Nanobody substitutions against a bacterial HMP kinase/HMP-phosphate kinase

The target is a bifunctional hydroxymethylpyrimidine kinase/phosphomethylpyrimidine kinase from bacteria, an enzyme of thiamin (vitamin B1) synthesis. The stretch modelled here may be only one domain of it.

Target sequence: MSTIVTLSIAGSDPSGGAGIQADLKTFSALGAYGTAAITALTSQNTLGVTGVHPVAPEVVRQQLDTLADDVRIDAVKIGM

The binder's site on it combines a nonpolar floor with a charged edge. Strand residues L7, I9, A75, V76 and I78 lie beside the loop residues T39, I73, D74 and M80, and a helix contributes P57, V60, L64 and A68. The same helix carries R61 and D65, one positive and one negative.

Every structure and every verdict below comes from a model's prediction; nothing here has been measured at the bench.

The binder is a nanobody, numbered sequentially along the chain shown, and it is the first reference.

Starting binder: EVQLVESGGGLVQAGGSLRLSCVASGIGFSLRFMAWYRQPPGNERDWVATIVLNVITYADSVKGRFTVSRDNAKNTLYLQMNSLEPEDTATYYCWDPLEEIWGQGTLVTVSS

The predicted pose of the binder on its target:
Amino acid sequence: MSTIVTLSIAGSDPSGGAGIQADLKTFSALGAYGTAAITALTSQNTLGVTGVHPVAPEVVRQQLDTLADDVRIDAVKIGM
Amino acid sequence: EVQLVESGGGLVQAGGSLRLSCVASGIGFSLRFMAWYRQPPGNERDWVATIVLNVITYADSVKGRFTVSRDNAKNTLYLQMNSLEPEDTATYYCWDPLEEIWGQGTLVTVSS
């Protein structure tokens, strides 16, 4: 049985409660090999968000293209 | 700027098939994250399918009948629709989630 490779397309939440951080934790807890493509950087905690820096669409595409060059993805979670 | 143009809609009898096309310009071969939606007359837009890299997901109502594919050389996303039902009548749109842009849509009418 091969390991399921998953991809989260979402923002970065430094608090770990959402975004790629939460998704990667969930993937690991379920025994999957998690990957991510970051759509935004946030400055946030459990109470709120103080900053958002969107990643340009072409940069998100570049992350996806580079990843696809080497890694087959079995499942995707979109948190956008 | 990215532009999306859908085509291939028309009138078809129930049980029939159509293939829709979505031609993208301005984005090159970045059709790796795209979606199809449809808007039945008088209703909200409904999700139909999403393609991310090699992973395609479908709404339950179309699973087994609709197939998404893409041709990167032509910058074209396809929606093959088989076993069409009157409930599939809608304007079909392709959607680029990264640019947040819609095409103009192509009308599909399925008669009984």

In its modelled complex, CDR1 sets S30 against the target's R61, pairs R32 with D65 in a salt bridge, and lays F33 over I9, I78 and M80. CDR2 places V52 on I9 and V76, L53 on L64 and A68, and V55 on I73, D74 and V76, while the N54 side chain hydrogen-bonds to the backbone of I73. In CDR3, L98 sits among P57, V60 and M80, and both D96 and E99 form salt bridges with R61. E99 also touches P57.

1. The first mutant carries a single substitution, L98F, in CDR3. In the reference, L98 fills a nonpolar spot formed by the target's P57, V60 and M80. The mutant is strongly disfavored by the calculation, and the reference stays as it is. The model no longer settles on a trustworthy placement of the binder, so no new contacts can be read for F98. Phenylalanine is as nonpolar as leucine but larger and flat, so a poor fit of the ring is the likelier problem.

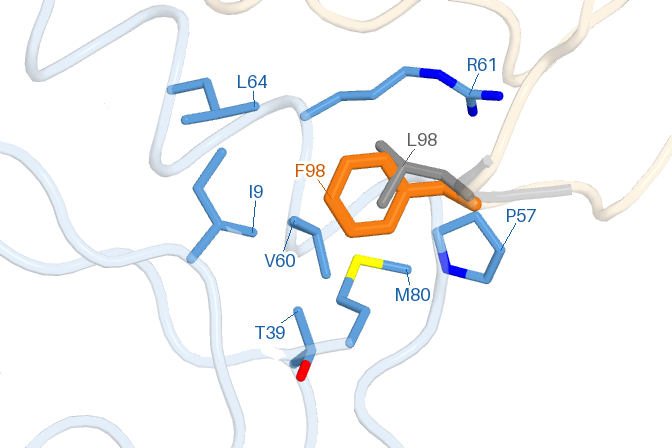
Close-up of L98F laid onto the earlier design's pose, with the old side chain gray, the new one orange and target residues including P57, V60 and M80 blue. Dashes in these pictures mark polar contacts in a single prediction; the text counts only contacts that most of the models share.

2. This mutant joins I27K + N54D + D96Y. In the reference, I27 lightly grazes the target's R61, N54 hydrogen-bonds to the backbone of I73, and D96 holds a salt bridge with R61. The calculation strongly disfavors the trio, and none of it is carried forward. Again the binder has no reliable position, so the three effects cannot be separated. One plausible contributor is K27, which would bring a positive charge towards the already positive R61.

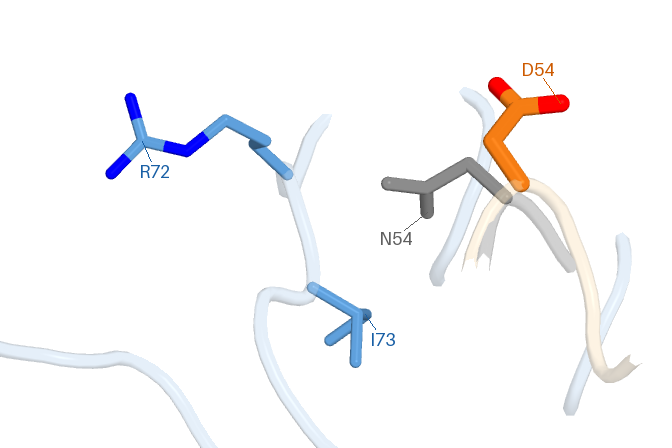
Close-up of N54D, with the target's R72 and I73 drawn.

3. Here L53Y + L98F are made together on the unchanged reference. L53 rests on the target's L64 and A68 from CDR2, and L98 on P57, V60 and M80 from CDR3. The pair is strongly disfavored by the calculation, and the reference is kept. No dependable complex emerges, so the fate of Y53 is unknown. L98F had the same result alone and may be enough to account for this one, which leaves L53Y untested in its own right.

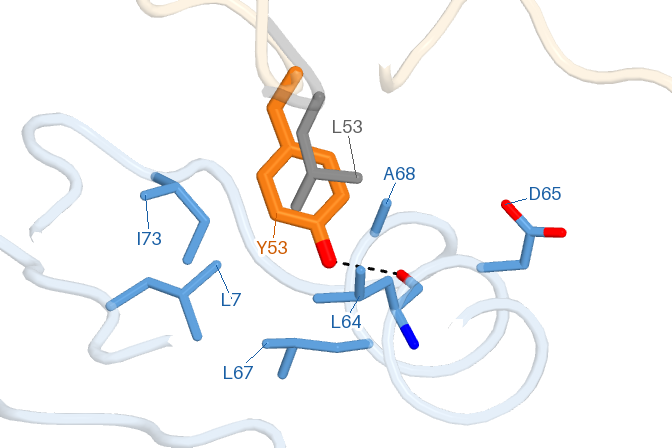
Close-up of L53Y, with target residues including L64, A68 and I73 drawn.

4. Three loops change at once in R32Y + V55F + L98Y. R32 forms the salt bridge with the target's D65, V55 lies against I73, D74 and V76, and L98 occupies its place among P57, V60 and M80. Strongly disfavored is the calculation's verdict, and the reference does not move. The modelled binding position is lost, and with it any view of the new side chains. An aromatic ring at 98 is again present, so size at that position remains a reasonable suspect, though the other two substitutions cannot be cleared.

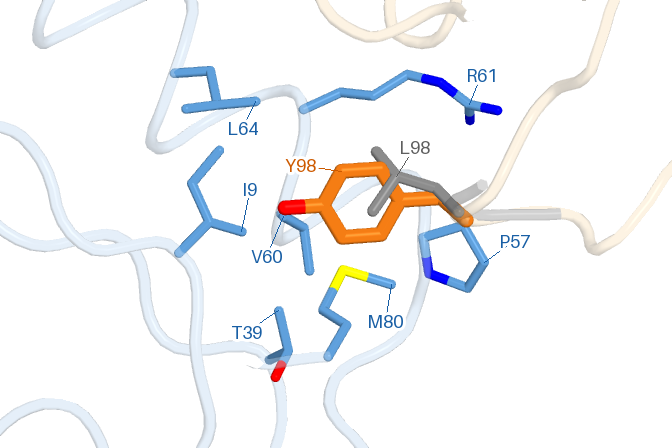
Close-up of L98Y laid onto the earlier design's pose, with target residues including P57, V60 and M80 drawn.

5. The mutant I27M + V52I makes two conservative exchanges of one nonpolar side chain for another. I27 only brushes the target's R61, whereas V52 sits squarely on I9 and V76. Even so, the calculation strongly disfavors the mutant, and the reference carries on. The model cannot place it with confidence. Isoleucine is one carbon larger than valine, so V52 may have little room to grow, but with I27M alongside this is only a suspicion.

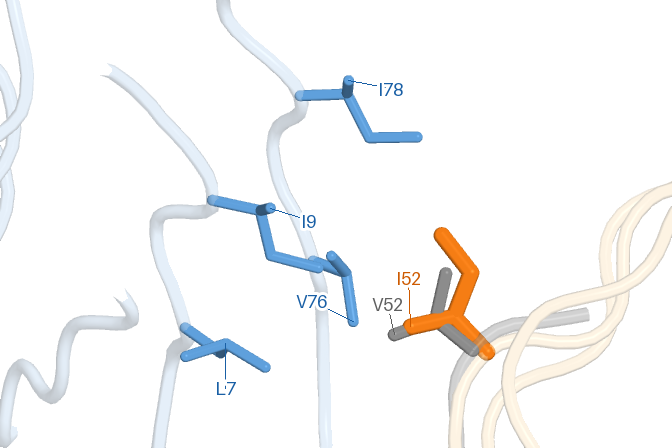
Close-up of V52I, with the target's L7, I9, V76 and I78 drawn.

6. Next comes I27Y + V55K + E99V. I27 makes its slight contact with the target's R61, V55 covers I73, D74 and V76, and E99 touches P57 while pairing with R61. This mutant is strongly disfavored by the calculation and is set aside. No credible pose is left to inspect. E99V removes a negative charge that faces an arginine, which may well hurt, but V55K also puts a charge where a nonpolar side chain had been, and the two are not separated.

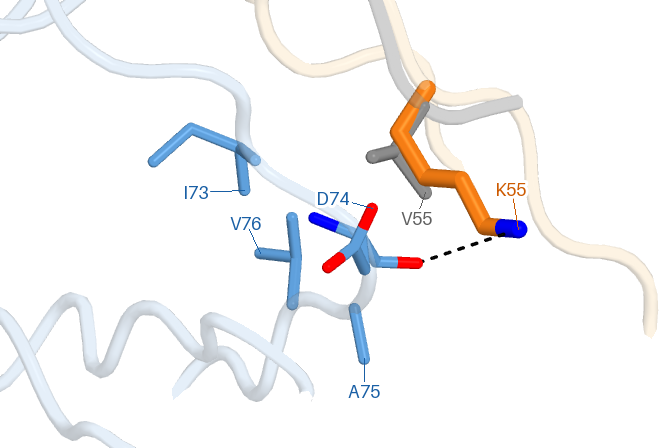
Close-up of V55K, with the target's I73, D74, A75 and V76 drawn.

7. The combination V55Y + E99D + E100D follows. V55 has the same nonpolar contacts with the target's I73 and V76, and also meets D74. E99 has its salt bridge with R61 and its contact with P57, and E100 has no lasting contact with the target. The outcome is strongly disfavored by the calculation, with no change to the reference. The complex is not confidently predicted. Both acid exchanges keep their negative charge, so the much larger V55Y looks the more disruptive step, though nothing here isolates it.

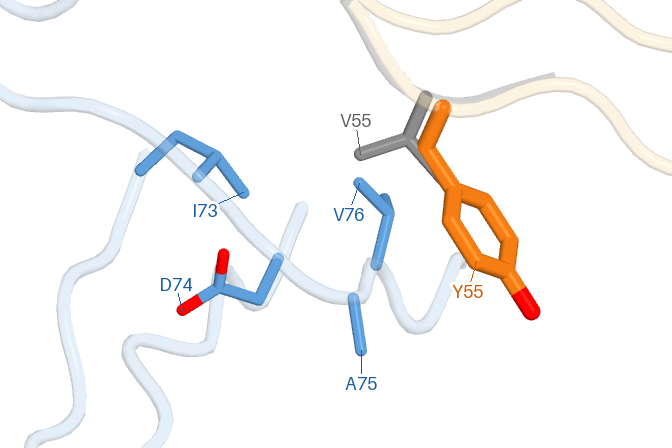
Close-up of V55Y, with the target's I73, D74, A75 and V76 drawn.

8. Three neighbors in CDR2 are replaced in V52W + L53W + N54M. V52 contacts the target's I9 and V76, L53 contacts L64 and A68, and N54 supplies the hydrogen bond to the I73 backbone. The calculation strongly disfavors this mutant too, and the reference is retained. The model finds no placement it can stand behind. Two tryptophans are a large addition of bulk to a closely packed loop, which is a likely reason, although the loss of N54's polar group could also contribute.

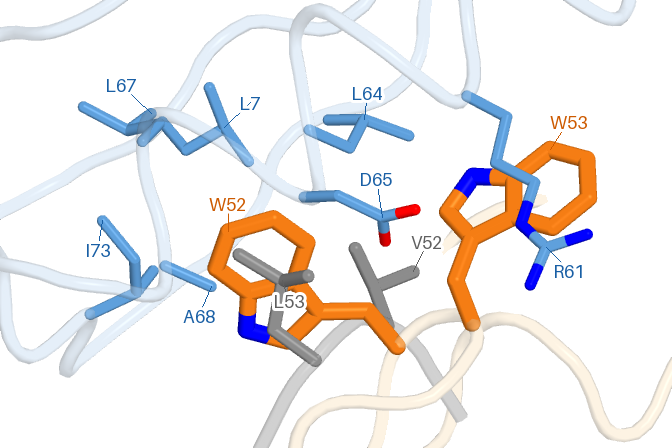
Close-up of V52W and L53W, with target residues including L64, A68 and I73 drawn.

9. V52S stands alone, so its result belongs to position 52. The valine it replaces rests on the target's I9 and V76. The mutant is strongly disfavored by the calculation, and V52 remains in the reference. A reliable complex is not recovered. Serine is smaller and polar, so it probably gives up the nonpolar contact that valine offers to an isoleucine and a valine.

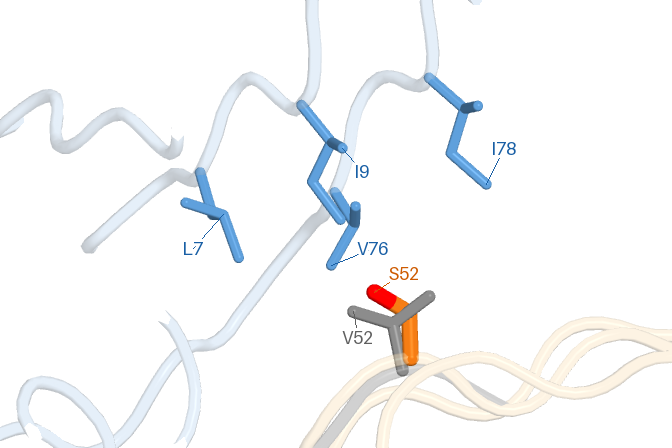
Close-up of V52S laid onto the earlier design's pose, with the target's L7, I9, V76 and I78 drawn.

10. V52L, also alone, tests the same position with a side chain that stays nonpolar and gains one carbon. The starting contacts are again those of V52 with the target's I9 and V76. By the calculation this substitution is strongly disfavored, and valine is kept. The binder's position is once more uncertain. Since leucine keeps the nonpolar character, size or shape is the likelier obstacle.

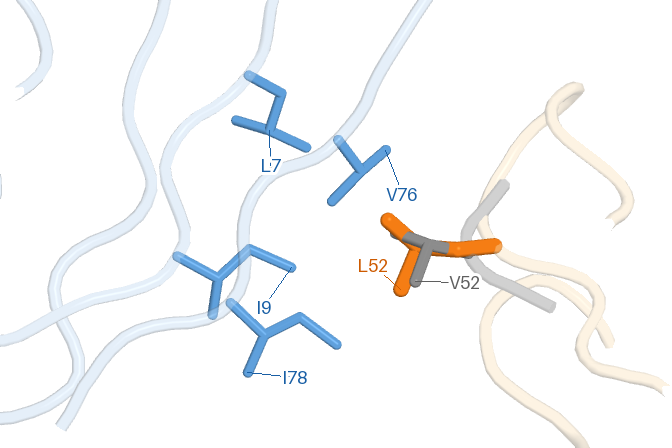
Close-up of V52L, with the target's L7, I9, V76 and I78 drawn.

11. This mutant trims side chains with S30A + F33L + P97G. S30 lies against the target's R61, F33 spreads over I9, I78 and M80, and P97 makes a marginal contact with M80. The trio is strongly disfavored by the calculation, and the reference is unchanged. No secure pose is produced. F33 has the broadest nonpolar contact of the three, so losing its aromatic ring is a plausible cause, but P97G could also loosen CDR3 and the mutant does not tell them apart.

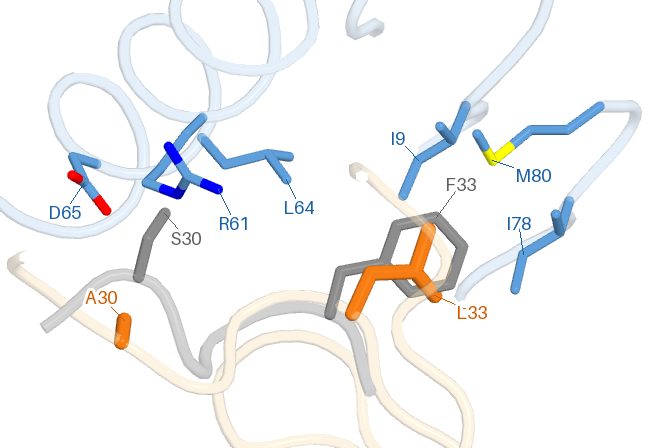
Close-up of F33L and S30A, with target residues including I9, R61, I78 and M80 drawn.

12. R32V is a single substitution in CDR1. It replaces the arginine that touches the target's D65 and forms a salt bridge with it. This mutant is favored by the calculation, so V32 is carried forward and the mutant becomes the new reference. V32 now lies against L64, and N54 gains a contact with R72. A nonpolar side chain beside a leucine may be worth more here than the salt bridge it displaces.

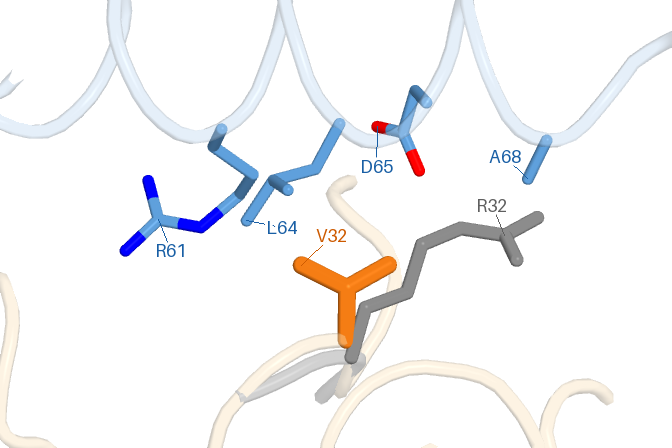
Close-up of R32V, with the target's R61, L64, D65 and A68 drawn.

13. On the V32 reference, F29N + S30P + V32D rebuilds much of CDR1. Beforehand F29 lies on the target's R61, S30 hydrogen-bonds to D65, and V32 contacts L64. The calculation is neutral, neither favoring nor disfavoring the mutant, and the reference stays. N29 and P30 each make a hydrogen bond to R61 through their own backbone, but D32 comes close to the like-charged D65 and E99 loses its salt bridge with R61. These gains and losses may roughly cancel.

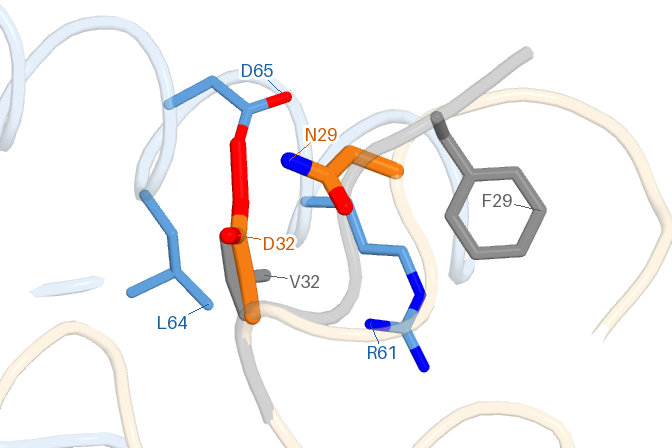
Close-up of V32D and F29N, with the target's R61, L64 and D65 drawn.

14. S30I + V55I puts a larger nonpolar side chain in each of two loops. S30 had hydrogen-bonded to the target's D65, and V55 had rested on I73 and V76. The result is a tie by the calculation, and neither substitution is adopted. I30 now lies against D65 without that hydrogen bond, and I55 meets D74 and V76. N54 loses both its contact with R72 and its hydrogen bond to the I73 backbone. The contacts do not explain why these losses carry no net penalty.

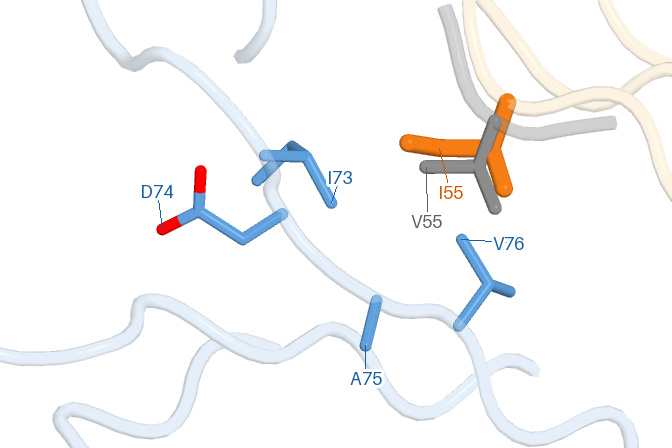
Close-up of V55I, with the target's I73, D74, A75 and V76 drawn.

15. F29A, on its own, removes the aromatic ring that lies on the target's R61. The calculation sees no real difference, and F29 stays in the reference. A29 has no lasting contact of its own. G28 gains a backbone hydrogen bond to R61, while S30 loses its hydrogen bond to D65 and N54 its contact with R72. The ring at 29 therefore appears dispensable in this setting.

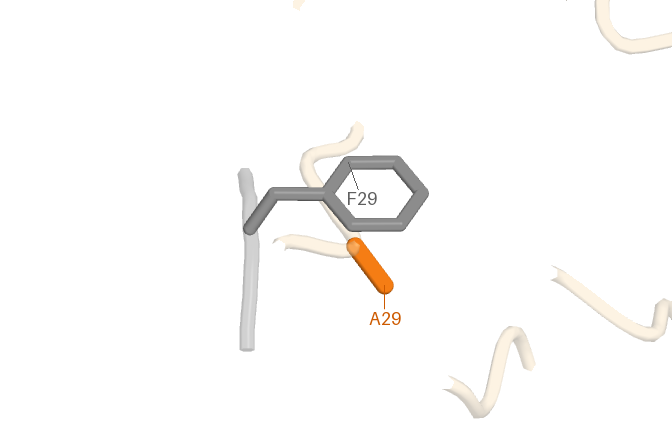
Close-up of F29A, the old binder laid onto the new pose, with no target residue near enough to be drawn.

16. T57M + D96L changes one residue in CDR2 and one in CDR3. T57 has no lasting contact with the target, while D96 forms a salt bridge with R61. The pair is favored by the calculation, and both substitutions enter the new reference. M57 makes only fleeting contact with V76 and I78, L96 only a slight one with R61, and N54 loses its contact with R72. Nothing in these contacts clearly explains the gain, nor does the pair show which substitution matters. E99 still supplies a negative charge to R61, so D96 may have been redundant.

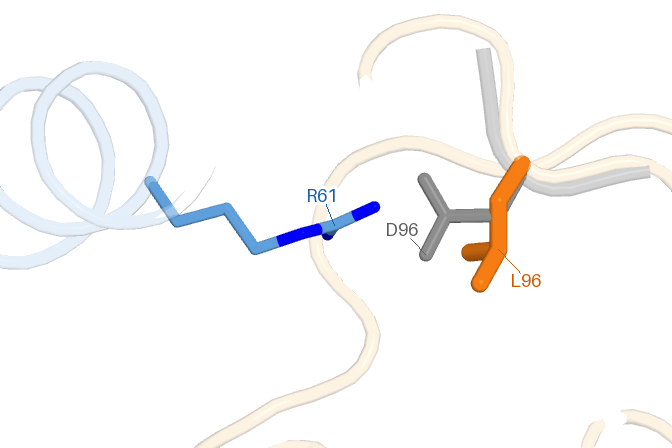
Close-up of D96L, with the target's R61 drawn.

17. The mutant F29A + N54Q + E99D is built on that reference. F29 now rests on the target's D65, N54 hydrogen-bonds to the backbone of I73, and E99 combines contact with P57 and a salt bridge with R61. The calculation favors the trio, and all three substitutions are carried forward. A29 scarcely meets D65 and Q54 has no steady partner, but D99 keeps both of E99's contacts. I27 and V32 gain contact with R61, while L98 gives up its own. Keeping an acid opposite R61 probably helps this set succeed, though the gain cannot be assigned to one substitution.

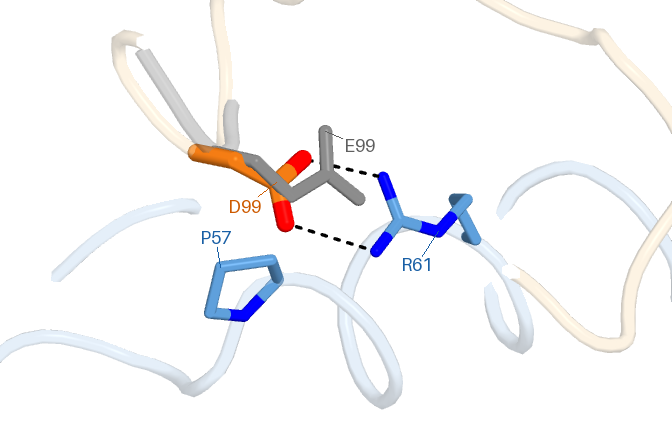
Close-up of E99D, with the target's P57 and R61 drawn.

18. V32R returns arginine to position 32 in the newest reference, where V32 lies against the target's R61 and L64. This single substitution is disfavored by the calculation, and valine is retained. R32 recovers a salt bridge with D65, and L53 gains contact with I73. The lost nonpolar contact with L64 may outweigh both, in keeping with the earlier R32V result.

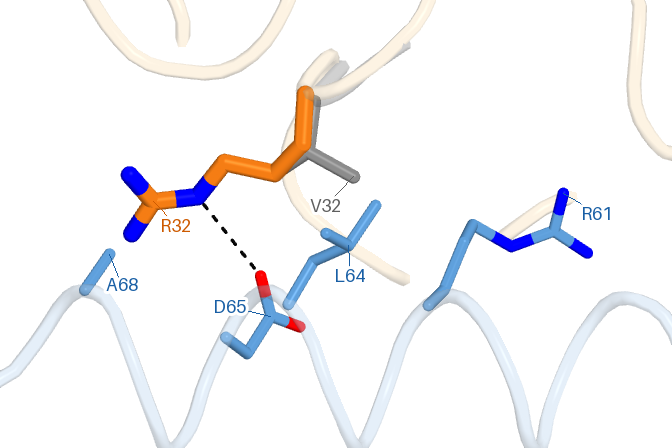
Close-up of V32R, with the target's R61, L64, D65 and A68 drawn.

The best design overall is therefore the mutant of paragraph 17. It differs from the starting binder by F29A, R32V, N54Q, T57M, D96L and E99D, and is strongly favored over it by the calculation, with a confidently predicted interface.

Final binder: EVQLVESGGGLVQAGGSLRLSCVASGIGASLVFMAWYRQPPGNERDWVATIVLQVIMYADSVKGRFTVSRDNAKNTLYLQMNSLEPEDTATYYCWLPLDEIWGQGTLVTVSS

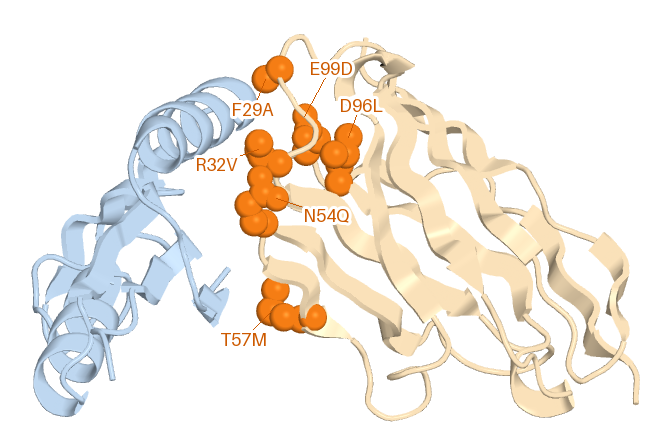
The whole final complex, target pale blue and binder pale orange, with the side chains that differ from the start shown as orange spheres.

What the predictions favor for this target is a compact nonpolar core with one well-placed acid at its edge. The clearest demands are at 52 and 98. Valine at 52 sits on the target's I9 and V76, and both the smaller, polar serine and the larger leucine fail there alone. Leucine at 98 suits P57, V60 and M80, and phenylalanine fails there alone. At 32, valine beside L64 is preferred to arginine in two separate comparisons, so a salt bridge with D65 is not worth seeking at that position for its own sake. Aspartate at 32 was neutral, but only within a trio.

Other positions carry less certain lessons. F33 over I9, I78 and M80, and L53 over L64 and A68, are best left alone, since their replacements were tried only within failing combinations. At 55 a modest nonpolar side chain looks suitable: valine is kept and isoleucine was tolerated beside S30I, whereas lysine and the large aromatics appeared only in failing sets. An acid at 99 to face R61 is the prudent choice, with aspartate present in the best design. A second acid at 96 seems unnecessary, and neither the ring at 29 nor the asparagine at 54 appears essential. The main things to avoid are added bulk at 52 or 98, a polar side chain at 52, and trading nonpolar contact at 32 for charge.